# Substitutions in a nanobody against an HNH endonuclease

Target, an HNH endonuclease from *Ralstonia pseudosolanacearum*: MTNPYVYGKSRHQRTEKPGQYKNYRRYKPTLRVEFKHRCVYCCAPDGDRPESYAVEHYLPKKDFPRLECTYENLFYACISCNTRKGAYWPRGPELKAGRFIPNPCDHVMFQHLRFNGVTVEAKTEAGRFAVAMLDLNSPQATQHRTNVVTALDLLKEKIESFEKARNRLELKHRQASISTTDYQSALATIDGQLAALSSSIGMLAGR

Starting nanobody, numbered sequentially along the chain: QVQLVESGGGLVQPGRSLRLSCAASGYILSAAVTAWYRQAPGKQRELVASIPLASITEYADSVKGRFTISRDNGKNTVYLQMNSLKPEDTAVYYCNVDPDEYWGQGTQVTVSS

Computed backbone of the complex, before any changes:
């Protein structure tokens, strides 16, 4: 499955083991791998442009300076989600009302948020709060998700077309209908195109 | 109404263990920073342990290696496992939820021979 717009059905357990850094920005390459090149809140892939993504402090630095460089407090987020969350930390009345922003390591995101196509559906008060605070269904966000999904669908159709061509080529070679030289040349071309398409999918889906 | 109810205190001999529980109602512990504090007679309340996130725990130097804080989100309960208890651990233990500083009633722990 290459659709990046999926919330996890269980808590994510961190697998990366970074060093101990005194500059939290040094964790960004590790967080990018940990969260598969996607924003943890809106699932938007970074399109191989990690400079437009941020190291997000779930417990904000202002209120929790001792956790500024604690890897388990750090997440990979797009600029929009990071900026909109800001230094937000819920007060007791907000928490009593169930209004907090879920994260994939401390909560089960699927319990709160789900994609219906390119629209984020909230399933709980925390989900409704997160959709509103992070503006997850803005026209810009939904259009961007539509563009990504459309591009991925087209790339998958092209991959299927090349896979079928590869199968036909192999059959012709087994039947001795083409020379070994012609087979090897055509196979190299097809496999080159498949590799390029796979690279494009990885960039668009956020592996 | 937010309620935090501590339990599990008691009188024990040095070297023994106790497990404290803090059950919450009207509050979601998995979305909050939860901590244990203690207050000995005539002393200020001091932080013992905190669990700000599921994978982050912090301890006072005096209890490191002996006490373990944990949280059960399904029961909305936080625990403090206290091993190798010393007379210096004698205090009233309180659970606390930040940011609104909700406190439980406290549970007495007495360690004496």
């Amino acid at each position: 499955m290459t659709n990046p717009y999926v919330y996890g059905k269980s808590r994510h357990q961190r697998t990366e083991k970074p060093g101990q850094y005194k500059n939290y920005r040094r964790y960004k390459p590790t967080l990018r791998v940990e969260f598969k090149h996607r924003c943890v809140y809106c699932c938007a892939p970074d399109g191989d442009r990690p400079e437009s993504y941020a190291v997000e402090h779930y417990l904000p630095k202002k209120d929790f300076p001792r956790l500024e460089c604690t890897y388990e407090n750090l997440f990979y987020a797009c600029i929009s989600c990071n900026t909109r969350k800001g230094a937000y930390w819920p007060r007791g009345p907000e928490l009593k009302a169930g209004r907090f922003i879920p994260n994939p390591c401390d909560h089960v995101m699927f319990q709160h948020l789900r994609f219906n196509g390119v629209t984020v559906e909230a399933k709980t008060e925390a989900g409704r709060f997160a959709v509103a605070m992070l503006d997850l269904n803005s026209p810009q966000a939904t259009q961007h998700r539509t563009n990504v999904v459309t591009a991925l669908d087209l790339l998958k159709e092209k991959i299927e077309s090349f896979e079928k061509a590869r199968n036909r080529l192999e059959l012709k070679h087994r039947q001795a209908s083409i020379s070994t030289t012609d087979y090897q040349s055509a196979l190299a071309t097809i496999d080159g195109q498949l590799a390029a398409l796979s690279s494009s999918i990885g960039m668009l889906a956020g592996r | 109404q937010v309620q935090l109810v501590e339990s599990g205190g008691g009188l024990v001999q040095p070297g023994r263990s106790l497990r404290l529980s803090c059950a919450a109602s009207g509050y979601i512990l998995s979305a909050a920073v939860t901590a244990w504090y203690r207050q000995a007679p005539g002393k200020q309340r001091e932080l013992v342990a905190s669990i700000p996130l599921a994978s982050i725990t912090e301890y006072a130097d005096s209890v490191k290696g002996r006490f373990t804080i944990s949280r059960d989100n399904g029961k909305n309960t936080v625990y403090l496992q206290m091993n190798s208890l010393k007379p210096e651990d004698t205090a009233v233990y309180y659970c606390n939820v930040d940011p609104d500083e909700y406190w439980g009633q406290g549970t007495q722990v007495t360690v004496s021979s």

All structures here are computed models, and the effects on binding are estimates that no experiment has tested.

## Round 1: Serine 55 to arginine

Ser55, in the nanobody's CDR2, rests against the target's Glu72. Changing it to arginine is predicted to diminish binding sharply, and the starting design is kept. No reliable binding arrangement emerges. Arginine could in principle pair with the glutamate, but it may be too long for this site.

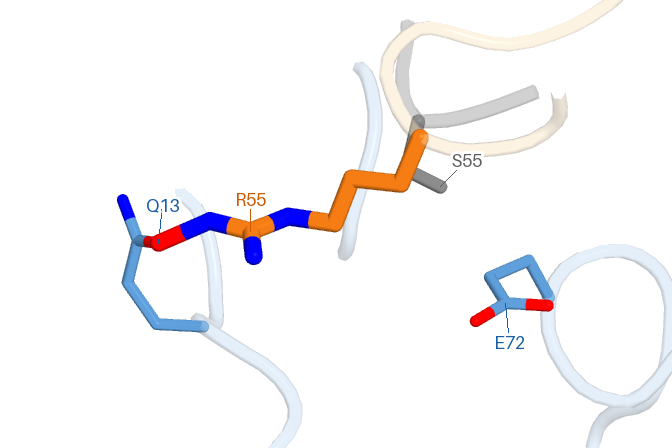
Serine 55 (gray) to arginine (orange), with the target's Gln13 and Glu72 (blue). Dashes in these pictures mark polar contacts in a single prediction; some don't hold up in repeat predictions, and the text doesn't count them.

## Round 2: Proline 99 to tyrosine

Pro99, in CDR3, lies against the target's Arg91. Tyrosine here is predicted to be very damaging. The variant cannot be placed on the target with confidence, perhaps because the loop relies on proline's compact, rigid ring.

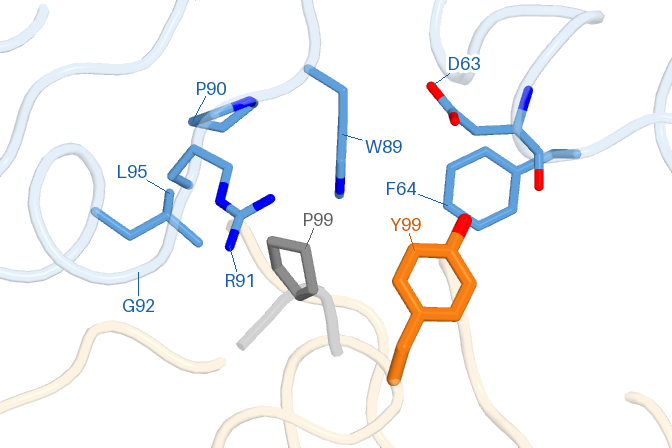
Proline 99 to tyrosine, overlaid on the earlier complex near the target's Phe64, Trp89 and Arg91.

## Round 3: Leucine 53 to isoleucine

Leu53, in CDR2, nestles among the target's Tyr58, Leu59, Asn73 and Asp106. With isoleucine, predicted affinity is much lower, and the model settles on no convincing complex. Isoleucine matches leucine in size but branches closer to the backbone, so shape probably matters here as well as hydrophobicity.

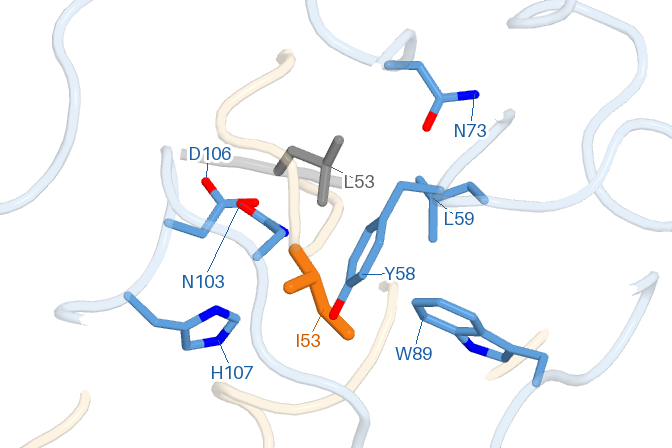
Leucine 53 to isoleucine, with the target's Tyr58, Leu59, Asn73 and Asp106.

## Round 4: Leucine 53 to arginine

The same leucine, next to the target's Tyr58, Leu59, Asn73 and Asp106, becomes arginine. The predicted effect is strongly negative, and the binding geometry is again uncertain. Although Asp106 offers an opposite charge, a long, charged side chain probably fits poorly beside Tyr58 and Leu59.

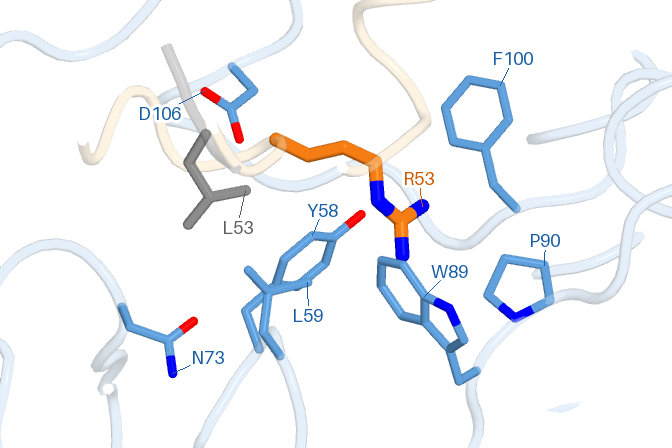
Leucine 53 to arginine, with the target's Tyr58, Leu59, Trp89 and Asp106.

## Round 5: Proline 99 to leucine

Leucine replaces Pro99, the neighbor of the target's Arg91. This variant scores below the starting design in predicted binding, though by less than the tyrosine variant. It too lacks a dependable placement. Both substitutions add bulk and free the backbone, and either effect could unsettle CDR3.

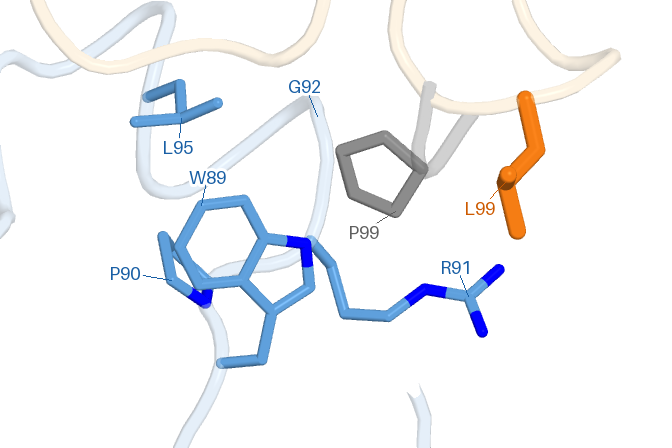
Proline 99 to leucine, overlaid on the earlier complex near the target's Trp89, Arg91 and Gly92.

## Round 6: Aspartate 98 to tyrosine

Asp98, in CDR3, only grazes the target's Phe64. Tyrosine in its place is predicted to boost binding, and this variant becomes the best design so far. The new ring lies against Phe64, while the nanobody's Asp100 gains contact with the target's Arg91. A broad aromatic side chain likely covers the nonpolar phenylalanine better than a small, charged one.

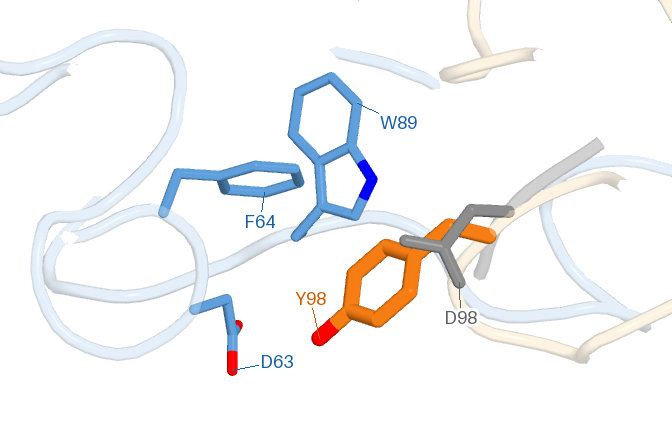
Aspartate 98 to tyrosine, with the target's Asp63, Phe64 and Trp89.

## Round 7: Tyrosine 98 to histidine

Tyr98, now resting on the target's Phe64, is exchanged for histidine. Predicted affinity is lower, so tyrosine stays. Histidine still touches Phe64, but its smaller, more polar ring probably gains less from the contact.

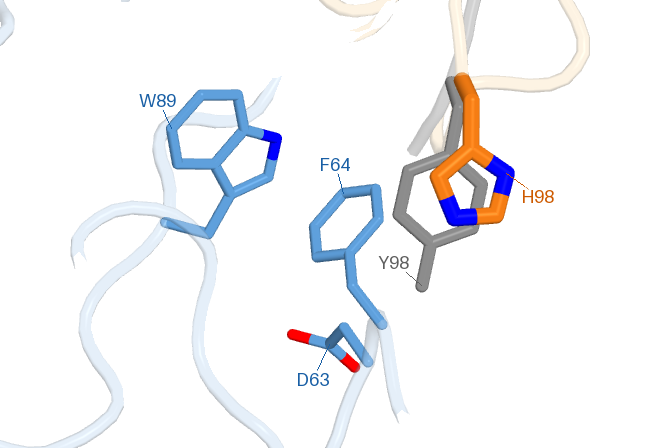
Tyrosine 98 to histidine, with the target's Asp63, Phe64 and Trp89.

## Round 8: Leucine 53 to asparagine

Asparagine replaces Leu53 amid the target's Tyr58, Leu59, Asn73 and Asp106. The substitution is predicted to diminish binding. Asn53 forms a hydrogen bond with Asp106 but gives up leucine's other partners. Elsewhere, the nanobody's Tyr98 gains a hydrogen bond to the backbone of the target's Asp63, while its Ser30 loses a backbone hydrogen bond to the target's His107. The new polar contacts apparently cannot make up for leucine's close fit.

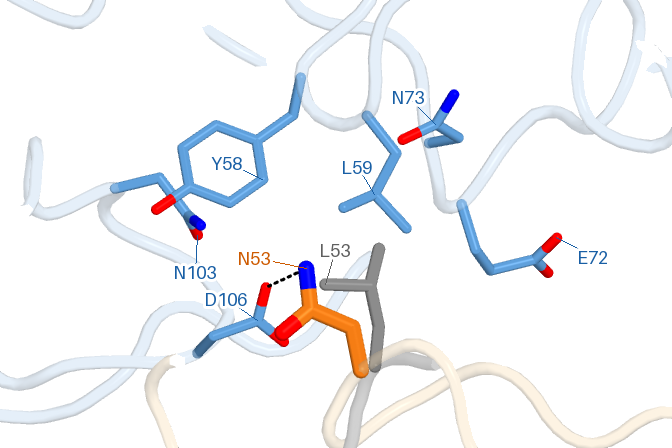
Leucine 53 to asparagine, with the target's Tyr58, Leu59, Asn73 and Asp106.

## Round 9: Valine 33 to proline

In the best design so far, Val33 of CDR1 touches the target's Leu59 and Phe64. Proline here is predicted to be advantageous and is carried forward with Tyr98. It keeps those contacts and also reaches the target's Trp89. Its ring probably suits this aromatic patch and may stiffen the loop.

Other contacts rearrange too, and may contribute. The nanobody's Gln1 gains a backbone hydrogen bond to the target's Lys96, Val2 meets the target's Gly92, and Tyr27 trades the target's Leu95 for Gly98. In CDR3, Pro99 and Asp100 lose their packing against the target's Arg91 and Gly92, respectively.

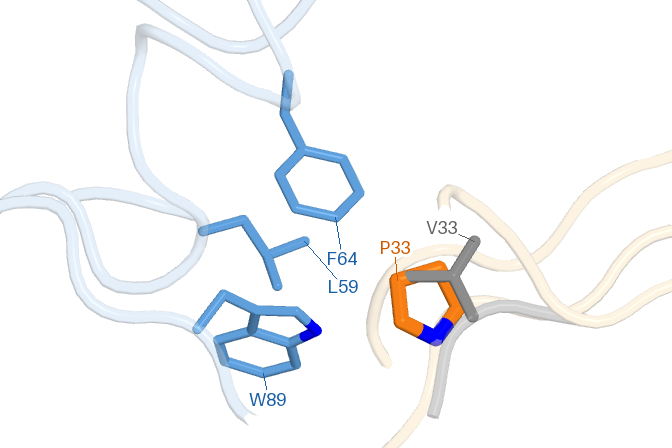
Valine 33 to proline, with the target's Leu59, Phe64 and Trp89.

## Round 10: Tyrosine 27 to glutamine

Tyr27, in CDR1, leans on the target's Gly98 and Phe100. Glutamine is predicted to be tolerated, with no clear gain, so tyrosine is retained. Gln27 merely brushes the target's Leu95 and Lys96, suggesting that the ring's contacts contribute little overall.

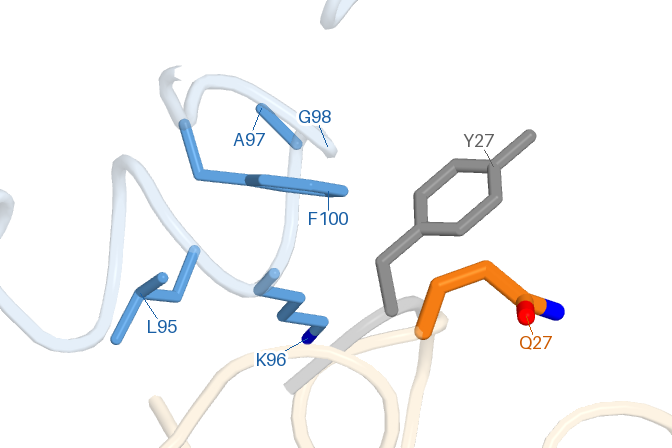
Tyrosine 27 to glutamine, with the target's Leu95, Lys96, Gly98 and Phe100.

## Round 11: Proline 52 to tyrosine

Pro52, in CDR2, sits against the target's Leu67. With tyrosine, predicted binding falls far below that of the best design so far. The ring reaches the target's Leu59 and Phe64 as well as Leu67, but the nanobody shifts, and its Gln1, Val2 and Tyr27 lose their contacts with the target's Lys96, Gly92 and Gly98. Added bulk or the loss of proline's backbone constraint may be responsible.

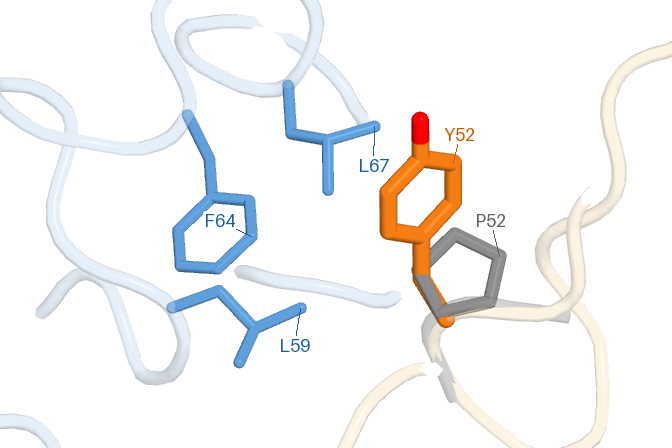
Proline 52 to tyrosine, with the target's Leu59, Phe64 and Leu67.

## Round 12: Proline 52 to valine

Valine is next to replace Pro52 beside the target's Leu67. The predicted effect is severely negative, and no well-defined complex results. Since valine is close to proline in size, bulk alone is an unlikely explanation. Proline probably shapes the loop that presents the nanobody's Leu53.

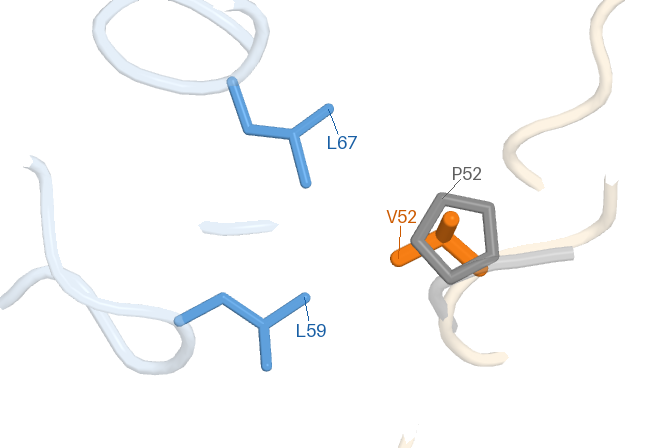
Proline 52 to valine, with the target's Leu59 and Leu67.

## Round 13: Tyrosine 98 to asparagine

Asparagine takes the place of Tyr98, which covers the target's Phe64. This is predicted to be damaging. Asn98 leaves Phe64 and forms hydrogen bonds with the target's Trp89 and the backbone of Pro90. The nanobody's Glu101 engages the target's Arg91 and Gly92, Tyr27 moves back from the target's Gly98 to Leu95, and the Gln1 and Val2 contacts gained in round 9 disappear. Hydrogen bonding seems a poor exchange for aromatic packing here.

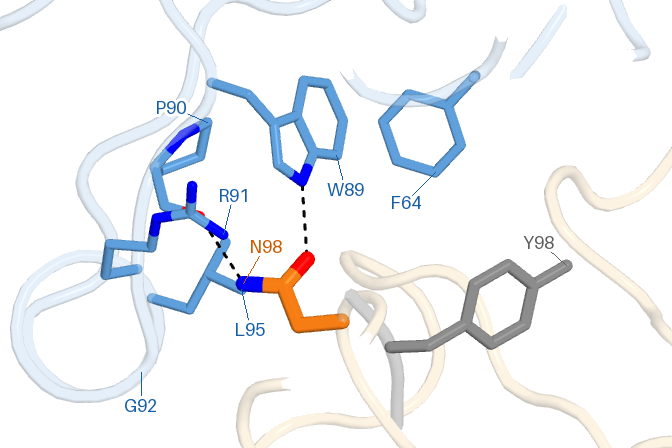
Tyrosine 98 to asparagine, with the target's Phe64, Trp89 and Pro90.

## Round 14: Isoleucine 28 to glycine

Ile28, in CDR1, contacts the target's Leu95. Reducing it to glycine lowers predicted affinity. Gly28 has no lasting partner, although the nanobody's Tyr27 picks up Leu95. The nanobody's Gln1, Ser30 and framework Asn73 lose hydrogen bonds to the target's Lys96, His107 and Asp106, respectively. Such scattered losses suggest that glycine loosens the loop.

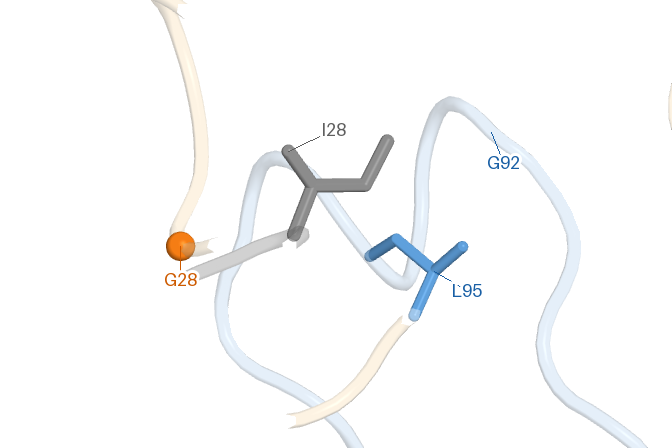
Isoleucine 28 to glycine, with the target's Gly92 and Leu95.

## Round 15: Alanine 31 to leucine

Ala31, a CDR1 residue touching the target's Phe100, is enlarged to leucine. The variant scores below the best design so far in predicted binding. Leu31 keeps Phe100 and adds the target's Leu95, and the nanobody's Tyr27, Ser55 and Pro99 find new partners in the target's Gly92, Asp106 and Trp89. However, the contacts gained by Gln1, Val2 and Tyr27 in round 9 are lost. The larger side chain may nudge this edge of the interface out of place.

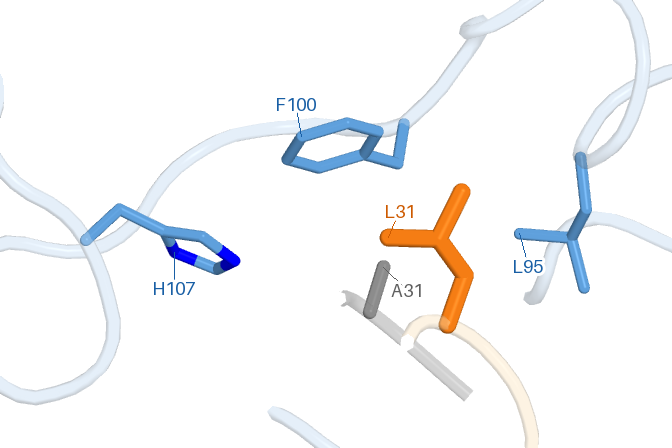
Alanine 31 to leucine, with the target's Leu95, Phe100 and His107.

## Round 16: Isoleucine 28 to phenylalanine

Phenylalanine replaces Ile28 next to the target's Leu95. The predicted effect is roughly neutral, and isoleucine is kept. Phe28 makes only glancing contact with the target's Leu95 and Lys96. Close packing on Leu95 thus seems dispensable, which fits the idea that glycine's drawback is flexibility.

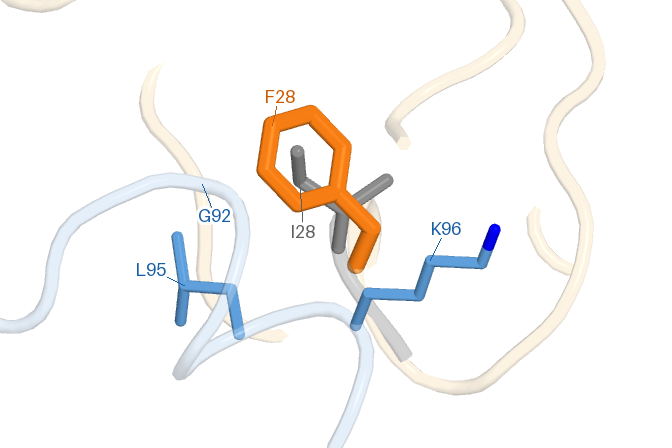
Isoleucine 28 to phenylalanine, with the target's Gly92, Leu95 and Lys96.

## Round 17: Tyrosine 98 to aspartate

Tyr98, the partner of the target's Phe64, reverts to aspartate, this time with Pro33 present. Predicted affinity is far lower. Asp98 leaves Phe64 and scarcely reaches the target's Arg91 and Gly92. The round 9 contacts of the nanobody's Gln1, Val2 and Tyr27 vanish, although Val2 now meets the target's Lys96 and Glu58 packs against the target's Arg66. Pro33 apparently cannot compensate for the missing aromatic ring.

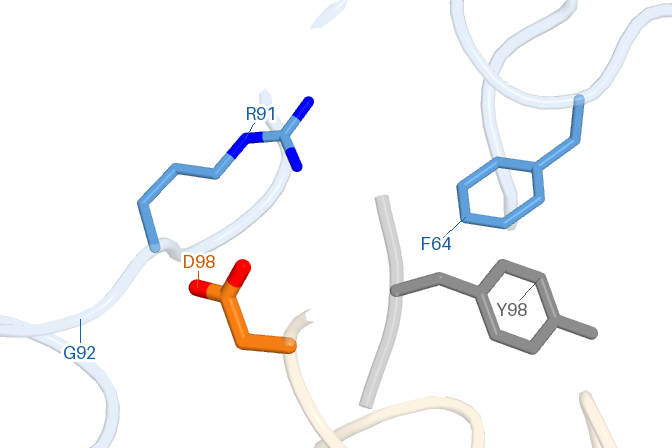
Tyrosine 98 to aspartate, with the target's Phe64, Arg91 and Gly92.

## What the predictions favor

The best design overall comes from round 9 and combines aspartate 98 to tyrosine with valine 33 to proline. Its predicted binding is far stronger than the starting nanobody's, though confidence in the modeled interface is only moderate.

Final sequence: QVQLVESGGGLVQPGRSLRLSCAASGYILSAAPTAWYRQAPGKQRELVASIPLASITEYADSVKGRFTISRDNGKNTVYLQMNSLKPEDTAVYYCNVYPDEYWGQGTQVTVSS

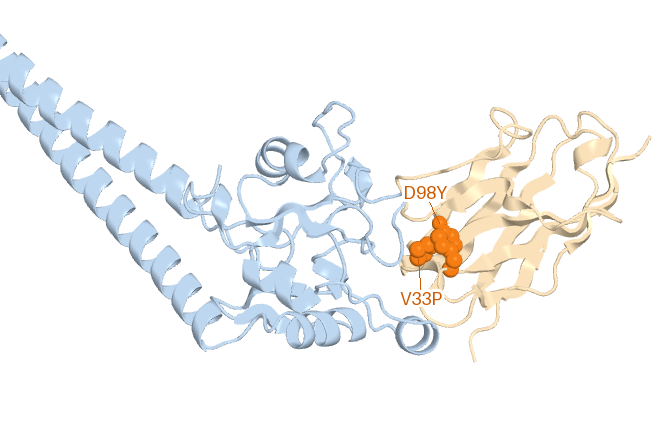
The final complex, with the target in pale blue, the nanobody in pale orange, and Pro33 and Tyr98 as orange spheres.

The predictions favor nonpolar rings against the target's Leu59, Phe64 and Trp89: proline at nanobody position 33 and tyrosine at 98. In CDR2, they favor proline at 52 against the target's Leu67, and leucine at 53 among its Tyr58, Leu59, Asn73 and Asp106. Proline is also preferred at 99, and the small Ala31 and Ser55 fare better than the larger residues tried. The model includes salt bridges from the nanobody's Glu58 and Asp100 to the target's Arg66 and Arg91, but no round tests them directly.

Positions 27 and 28 are more forgiving, accepting glutamine and phenylalanine respectively, though glycine at 28 is disfavored. The predictions argue against replacing Pro52 or Pro99, placing arginine at 53 or 55 merely because an acidic residue is near, and trading the packing of Leu53 or Tyr98 for hydrogen bonds.